User: I have a 93-residue minibinder and its target, a nucleotidase from the Patescibacteria group. How does the starting design sit?

Target: MDNTANTKRVIGVDLDDVLSRTGDAMAQFHNATYGTKYKREEVKTFDLDAVWNCTPEEAKERVVEFMTTDFHHDAKVVFGAYDALKKLGEFYDIVIVTGRNESMRDSTITWLTKNFLGLYREVHFTGHFDVVESKRRKKSDVVKDIGMSLFIDDALHFATDVAGVGVPVLLFDTPWNQGMAPNGVTRVFSWEEILFRISKMEREGWTTATAQ

Starting design: MSLSDKPLTQEEIEEIAEKFLSDDGDDDELDELWLELIAQVFRARLAGDEKLEKQAFDIVEKRFEKMMRKAQDDDDDDDDDDRRRRRRRRRRR

In silico complex, binder last:
Amino acid sequence: MDNTANTKRVIGVDLDDVLSRTGDAMAQFHNATYGTKYKREEVKTFDLDAVWNCTPEEAKERVVEFMTTDFHHDAKVVFGAYDALKKLGEFYDIVIVTGRNESMRDSTITWLTKNFLGLYREVHFTGHFDVVESKRRKKSDVVKDIGMSLFIDDALHFATDVAGVGVPVLLFDTPWNQGMAPNGVTRVFSWEEILFRISKMEREGWTTATAQ
Amino acid sequence: MSLSDKPLTQEEIEEIAEKFLSDDGDDDELDELWLELIAQVFRARLAGDEKLEKQAFDIVEKRFEKMMRKAQDDDDDDDDDDRRRRRRRRRRR
């Protein structure tokens, strides 16, 4: 759908394991601090309490701890993400939508300022893991309210929810999202592939999966 | 920043296509040219230049398919080690 010349399409981008190599950084943090001995490629679930063999409350506390450490502060950027956002920003508005809790805002913004300054318009914190249910937002609600043309995430259930509201999703391949991608969700393996698929959508038209 | 590269001319796009066909240049140079050609697809779309957009996109697609085959071949021949060596060789600081 062609819009007016003054309105850019909005692309929504997840933060963890899409822009930040958070899985690697968290493994390093937890191994050093709590004596585990795992690597990112061994993580087969999105649920950190299962990965760490602890309670959900303990997992949340350890994520908060992680955010205060140099493991988070020095977390590396996903390969190709910086160059991709720089190119896309010439043509699209980039909006970051993260499942992190609002309490993690200061640490998150510090990291984003260090690594992606000027490459995104705004950041939304959906608080997916917040114990106070009224503080949680669905990523699909943010995507719909903003009117995004595309969403990029590594979590299969978030991708499924967003595709269910008719917005195409590129699912960034990770060890914990190896399920079948439903209609409207396309698995991708790199930021180069993301750029290619966006160029294809521009040429062929921005199609959306029907929510039903 | 102010790296507002000039739009590529049709001749420059054809020169990039010839480099892809002959595989002329190292992998890093060819990858950078591919990224610039992607930007040209976006620019041509915004300008309403359907002929230039199609020309650029066809080259982008053909090169991307080759990039995908190379990545798959490295993965099939050797596990993570081959992928890390290939990416390390292509990495920039």

Advisor: Its second and third helices lie against a helical face of the target. From the second, Phe42 nestles among target Leu88, Phe91, Tyr92, Ile198, Ser199 and Glu202, while Glu36, Arg43 and Arg45 form salt bridges with target Lys87, Glu90 and Glu202, respectively. From the third, Phe57, Glu61 and Phe64 gather around target Phe196. All structures and binding effects here come from prediction, with none measured in a laboratory.

User: The first step changes binder Ile59 to Val, in the third helix, and Asp81 to Glu, in the fourth. Neither has a steady target contact. Is that favourable for binding?

Advisor: Yes, it is predicted to be favourable, and this becomes the parent, the best design so far and the base for further changes. The pose shifts, but neither new residue engages the target, so contacts don't explain the gain.

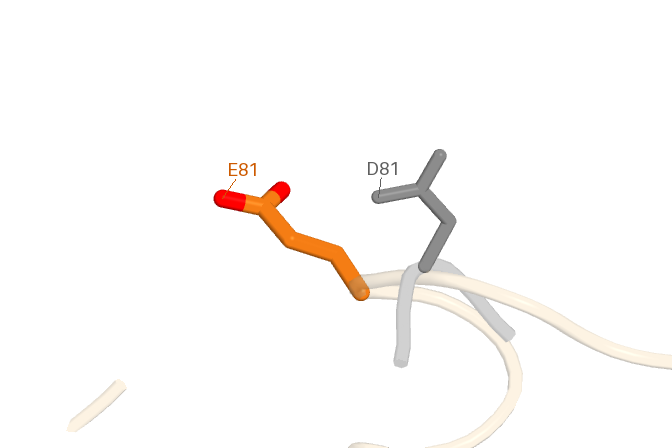
Asp81 to Glu, with the old binder overlaid on the new pose and no target residue nearby; close-ups show old side chains gray, new ones orange and target residues blue. Each close-up shows one of several predicted models, with close polar atoms joined by dashes; the description keeps to bonds found in a majority of the models.

User: Is Leu35 to Val likely to be harmful? The leucine, in the second helix, rests on target Asp83.

Advisor: No, it is predicted to help, and the parent now carries it. Val35 meets target Lys87 and Glu192. In the shifted pose, binder Ile38 reaches target Phe196 and binder Glu61 pairs with target Lys200, though Phe42 loses some packing. The shorter side chain may let the helix settle better.

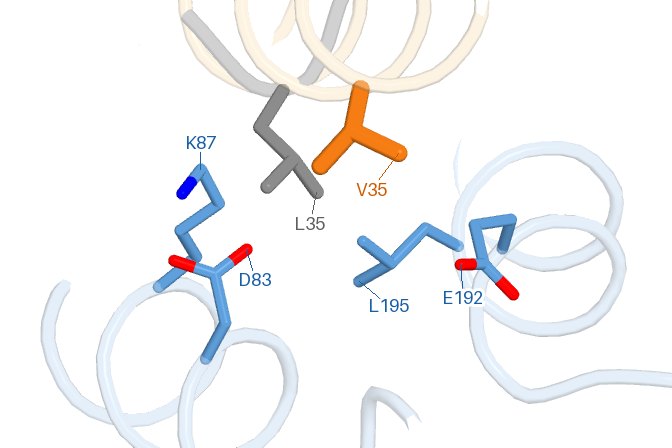
Leu35 to Val, with target Asp83, Lys87, Glu192 and Leu195.

User: Could Asp31 to Glu cost the binder some grip? This second-helix aspartate has no steady partner.

Advisor: Yes, the predicted grip loosens greatly, so the parent stays. The pose moves and Glu31 lies near target Glu192. The longer side chain may bring the two negative charges uncomfortably close.

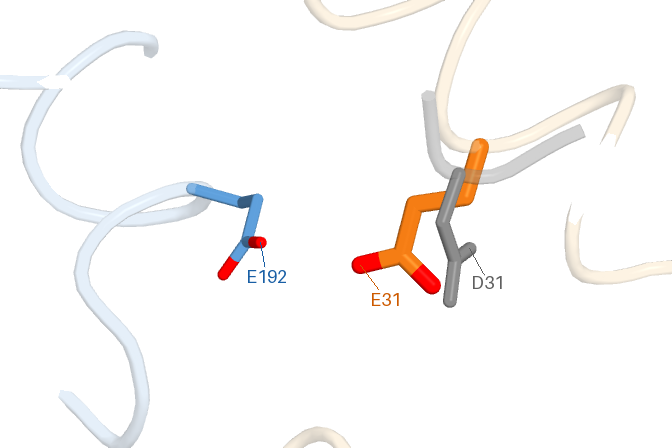
Asp31 to Glu, with target Glu192.

User: Does Glu50 to Lys disrupt association? Glu50 is in the third helix, clear of the target.

Advisor: Yes, the modelled association weakens, and the change is dropped. Lys50 makes no steady contact either, so the interface offers no explanation.

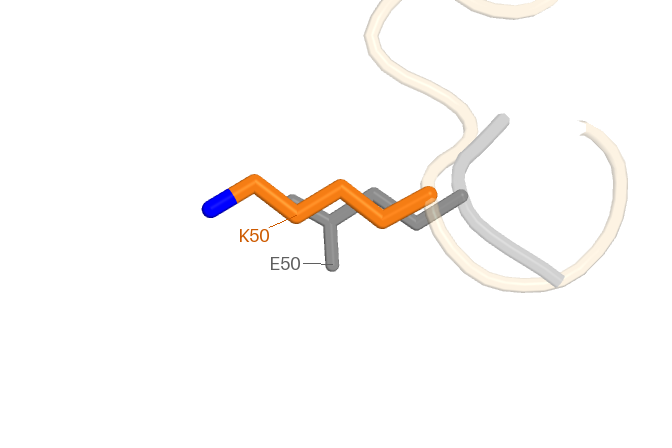
Glu50 to Lys, with no target residue close enough to draw.

User: Any penalty from Arg45 to Gln with Phe57 to Met? Besides its salt bridge, Arg45 hydrogen-bonds to the backbone of target Glu202. Phe57 spans target Phe196, Ser199, Lys200 and Arg203.

Advisor: Yes, a large predicted penalty. Gln45 bonds to the backbone of target Ser199 instead, and Met57 keeps only Ser199 and Arg203. Losing the ring against Phe196 may matter, but the two effects can't be separated.

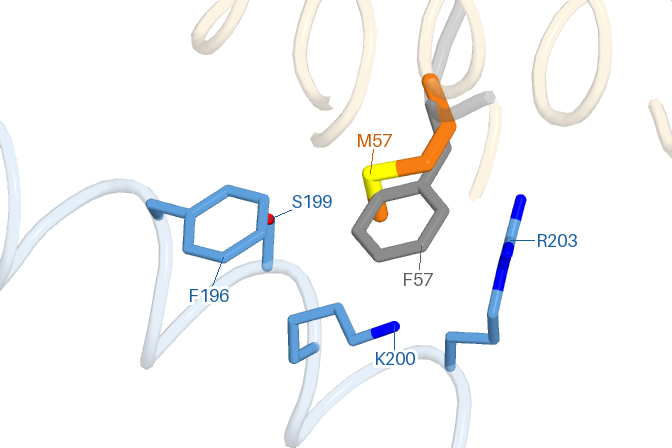
Phe57 to Met, with target Phe196, Ser199, Lys200 and Arg203.

User: Take Phe57 to Val with Phe64 to Met. Both rings touch target Phe196, and Phe64 also lies on target Glu193 and Arg197. Does that raise, lower or preserve binding?

Advisor: It lowers predicted binding sharply. No reliable pose emerges, so there are no new contacts to read. Removing both rings plausibly leaves too little flat, nonpolar surface to cover Phe196.

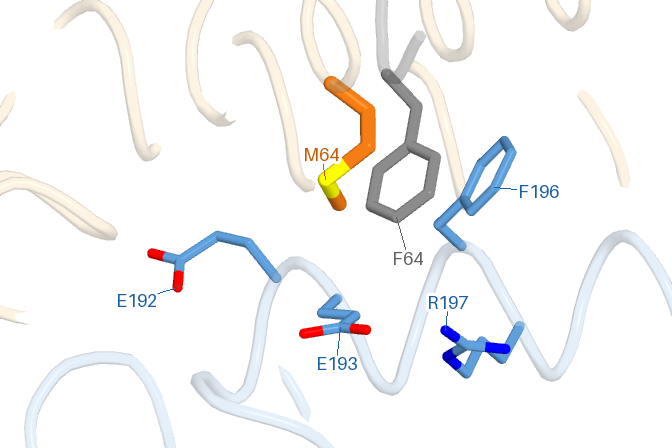
Phe64 to Met, with target Glu192, Glu193, Phe196 and Arg197.

User: Is Glu53 to Met favourable? This third-helix glutamate forms a salt bridge with target Arg203.

Advisor: It is predicted to be neutral, and the parent is unchanged. The pose shifts and Met53 lies against Arg203. Packing along the arginine may make up for the lost charge pair.

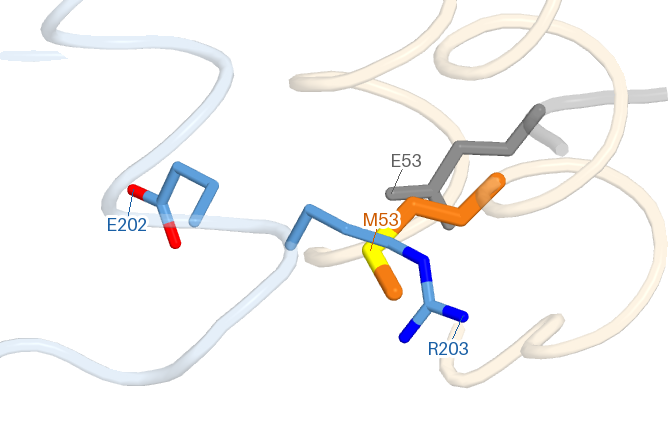
Glu53 to Met, with target Glu202 and Arg203.

User: Are Phe42 to Leu, Lys54 to Trp, Phe57 to Trp and Phe64 to Met likely to be harmful together? Phe42 fills the pocket by target Phe91, Lys54 leans on target Arg203, and the other two flank target Phe196.

Advisor: Yes, the prediction is much worse, with no convincing placement of the binder. Three interface phenylalanines go at once and two bulky tryptophans arrive, which probably spoils the fit. No single change can be blamed.

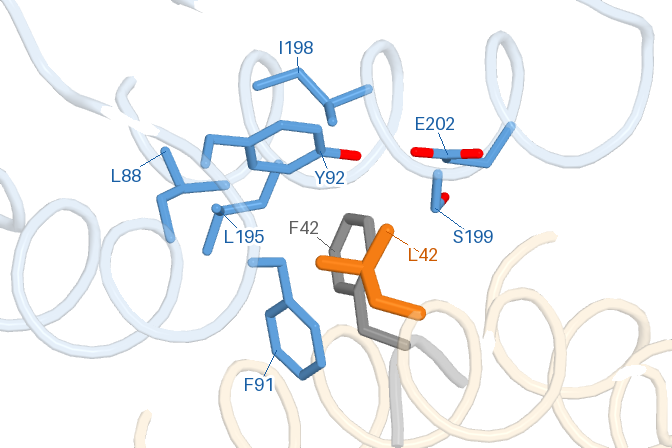
Phe42 to Leu, with target Leu88, Phe91, Tyr92, Leu195, Ile198, Ser199 and Glu202.

User: Could Ile38 to Val, Glu53 to Ser, Lys54 to His and Phe64 to Leu cost some grip? Ile38 covers target Leu195 and Phe196, Glu53 and Lys54 meet target Arg203, and Phe64 borders Phe196.

Advisor: Yes, the computed grip is far looser, and the pose is too uncertain to describe. Shorter side chains may leave gaps around both Phe196 and Arg203.

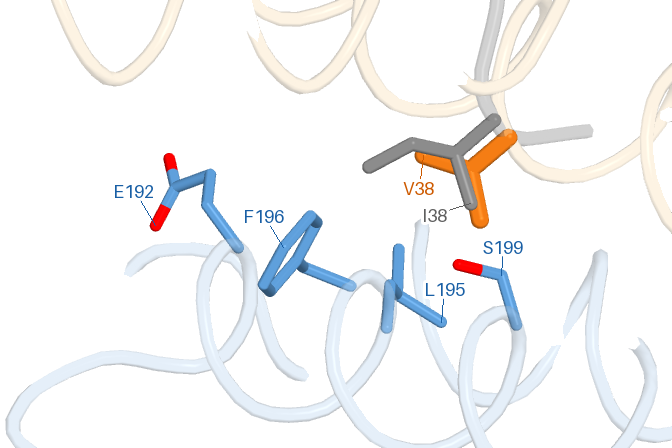
Ile38 to Val, with target Glu192, Leu195, Phe196 and Ser199.

User: Does Arg45 to His disrupt association? It replaces the arginine paired with target Glu202.

Advisor: Yes, association is predicted to suffer. His45 keeps the packing and backbone hydrogen bond but loses the salt bridge, and binder Ile38 slips off target Phe196. The cost may lie in the lost charge, the ring's fit, or both.

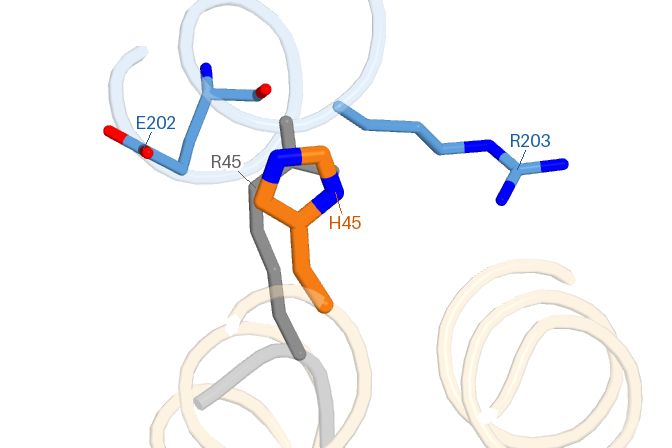
Arg45 to His, with target Glu202 and Arg203.

User: Any penalty from Arg91 to Pro? This arginine is in the binder's tail, with no lasting target contact.

Advisor: None is predicted, and no bonus, so the parent stands. Pro91 also stays clear of the target, and a loose tail can probably absorb proline's rigidity.

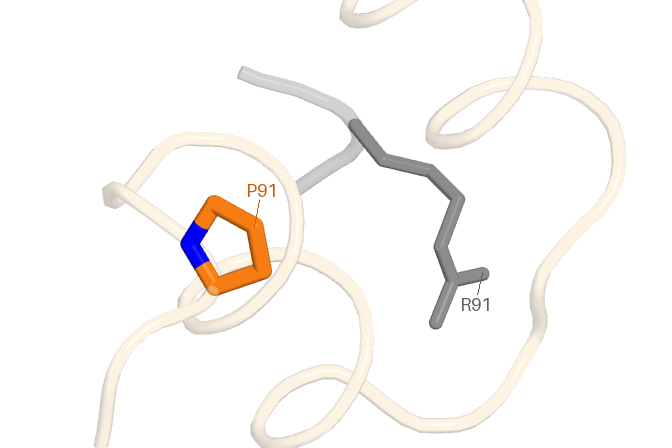
Arg91 to Pro, with the old binder overlaid on the new pose and no target residue nearby.

User: Do Phe42 to Leu and Arg86 to Pro raise, lower or preserve binding? Phe42 touches target Phe91, Tyr92, Ile198 and Ser199, while Arg86, in the fourth helix, has no steady partner.

Advisor: They roughly preserve predicted binding and aren't kept. In a shifted pose, Leu42 touches target Phe91 and Glu202, and Pro86 meets target Ser190. The pocket may accept a smaller hydrophobic residue, though the proline could be masking a loss.

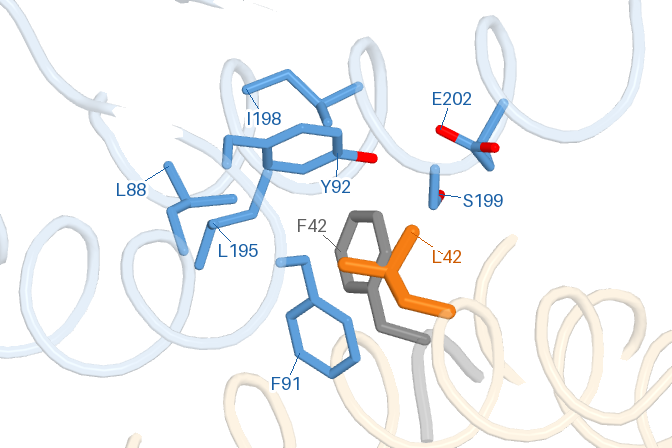
Phe42 to Leu, with target Leu88, Phe91, Tyr92, Leu195, Ile198, Ser199 and Glu202.

User: Is Glu53 to Ser favourable on its own? Again, the glutamate pairs with target Arg203.

Advisor: No, it is predicted to be unfavourable. Ser53 only grazes Arg203, and the pose moves. Methionine also gives up the salt bridge yet holds level, which suggests that reaching the arginine matters more than carrying a charge.

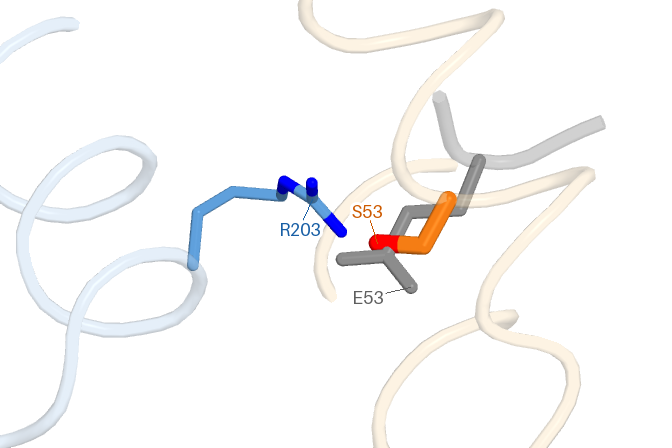
Glu53 to Ser, with target Arg203.

User: Is Arg43 to Asn with Lys54 to Glu likely to be harmful? Arg43 bridges to target Glu90 and lies on target Phe91, and Lys54 rests against target Arg203.

Advisor: No, the predicted effect is neutral, so the parent remains. Asn43 hydrogen-bonds to target Lys87, and Glu54 forms a salt bridge with Arg203. These gains may offset the lost bridges from Arg43 and from binder Glu36.

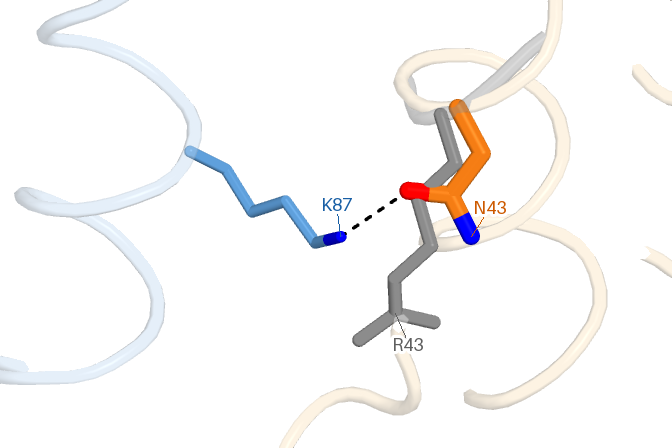
Arg43 to Asn, with target Lys87 and the old binder overlaid on the new pose.

User: Could Arg88 to Phe cost some grip? This fourth-helix arginine doesn't steadily touch the target.

Advisor: No, the modelled grip stays about the same, and the change isn't adopted. The new ring sits on target Phe189, Ser190 and Glu193, and binder Glu81 pairs with target Arg187. However, binder Phe64 loses target Glu193 and Arg197, so one patch may simply be traded for another.

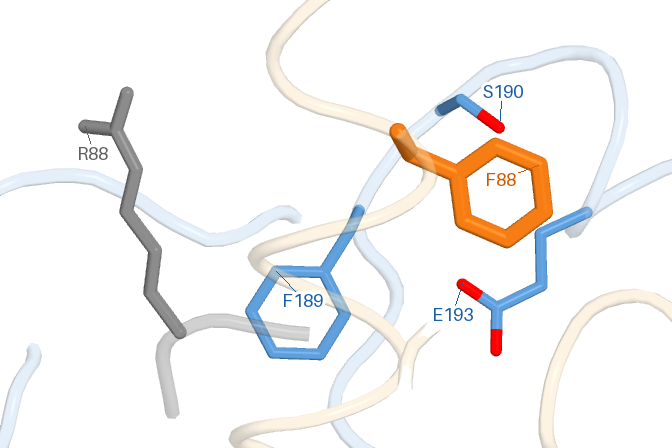
Arg88 to Phe, with target Phe189, Ser190 and Glu193.

User: Do Ile38 to Met, Glu61 to Phe, Phe64 to Met and Arg85 to Phe disrupt association? The first three surround target Phe196, Glu61 also pairs with target Lys200, and Arg85 brushes target Asp173 and Phe189.

Advisor: Yes, predicted association is severely disrupted, leaving no trustworthy pose. Reshaping so much around Phe196 is a plausible cause. Every step replacing Phe64 has ended this way, though always alongside other changes.

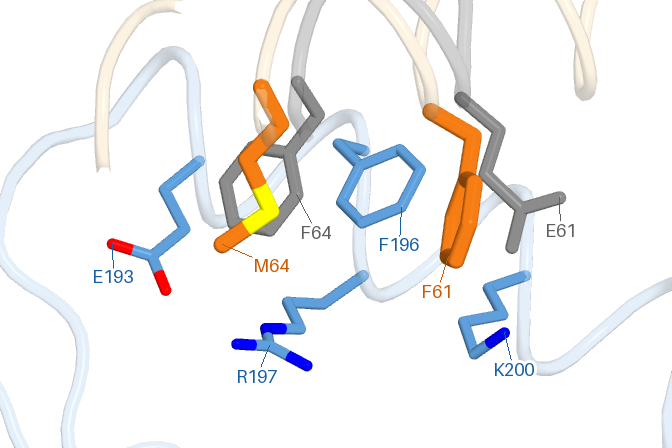
Phe64 to Met and Glu61 to Phe, overlaid on the parent's pose, with target Glu193, Phe196, Arg197 and Lys200.

User: Any penalty from Ala39 to Val, Arg45 to Ser, Glu53 to Met and Gln55 to Lys? Ala39 touches target Lys87, Arg45 and Glu53 bridge to target Glu202 and Arg203, and Gln55 has no steady contact.

Advisor: None; the prediction shows a bonus, and this becomes the parent. The pose shifts, and Val39 reaches target Phe91 as well as Lys87. Ser45 hydrogen-bonds to Glu202, Met53 lies across Glu202 and Arg203, and Lys55 stays free. Added packing may outweigh the lost salt bridges, so the charge at 45 seems dispensable here. Met53 alone is neutral, and no one change can take the credit.

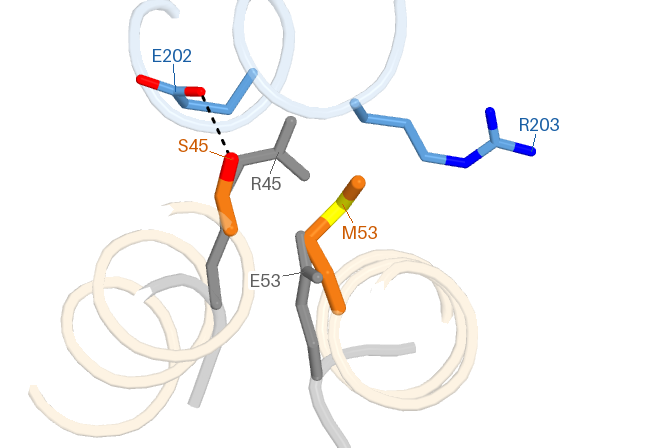
Arg45 to Ser and Glu53 to Met, with target Glu202 and Arg203.

User: Which design is best overall?

Advisor: That newest parent, which has a confidently modelled interface and is predicted to bind far better than the start. It carries Leu35 to Val, Ala39 to Val, Arg45 to Ser, Glu53 to Met, Gln55 to Lys, Ile59 to Val and Asp81 to Glu.

Final design: MSLSDKPLTQEEIEEIAEKFLSDDGDDDELDELWVELIVQVFRASLAGDEKLMKKAFDVVEKRFEKMMRKAQDDDDDDDDEDRRRRRRRRRRR

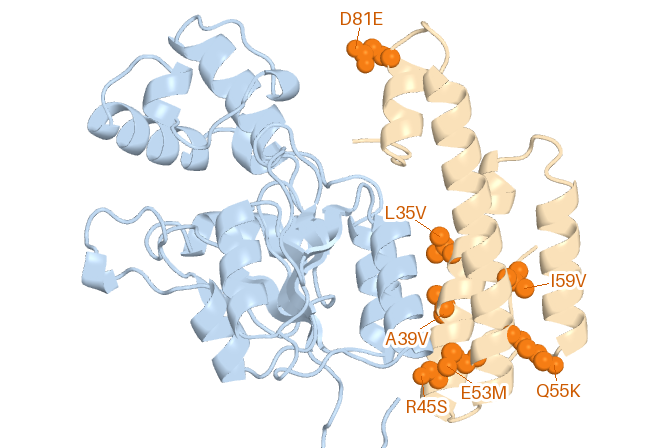
The final complex, with the target pale blue, the binder pale orange and side chains that differ from the start as orange spheres.

User: What does this target want from a binder?

Advisor: The predictions favour hydrophobic cover for two patches. Target Phe196 is surrounded by binder Trp34, Ile38, Phe57, Val60 and Phe64. The phenylalanines look most worth keeping, although neither is changed in isolation. Target Phe91 and its pocket take binder Val39, Phe42 and Leu46, with leucine possibly tolerable at 42.

At the rim, they favour a compact valine at binder position 35 and a side chain at 53 long enough to reach target Arg203. Position 45 can meet target Glu202 with arginine or, alongside the accompanying changes, serine. Binder Glu36 and Arg43 keep their salt bridges to target Lys87 and Glu90, while extra contacts from the fourth helix bring no clear predicted gain.

They argue against glutamate at binder position 31, near target Glu192, and against histidine at 45, lysine at 50 and serine at 53. Above all, they discourage replacing several of the side chains around target Phe196 at once.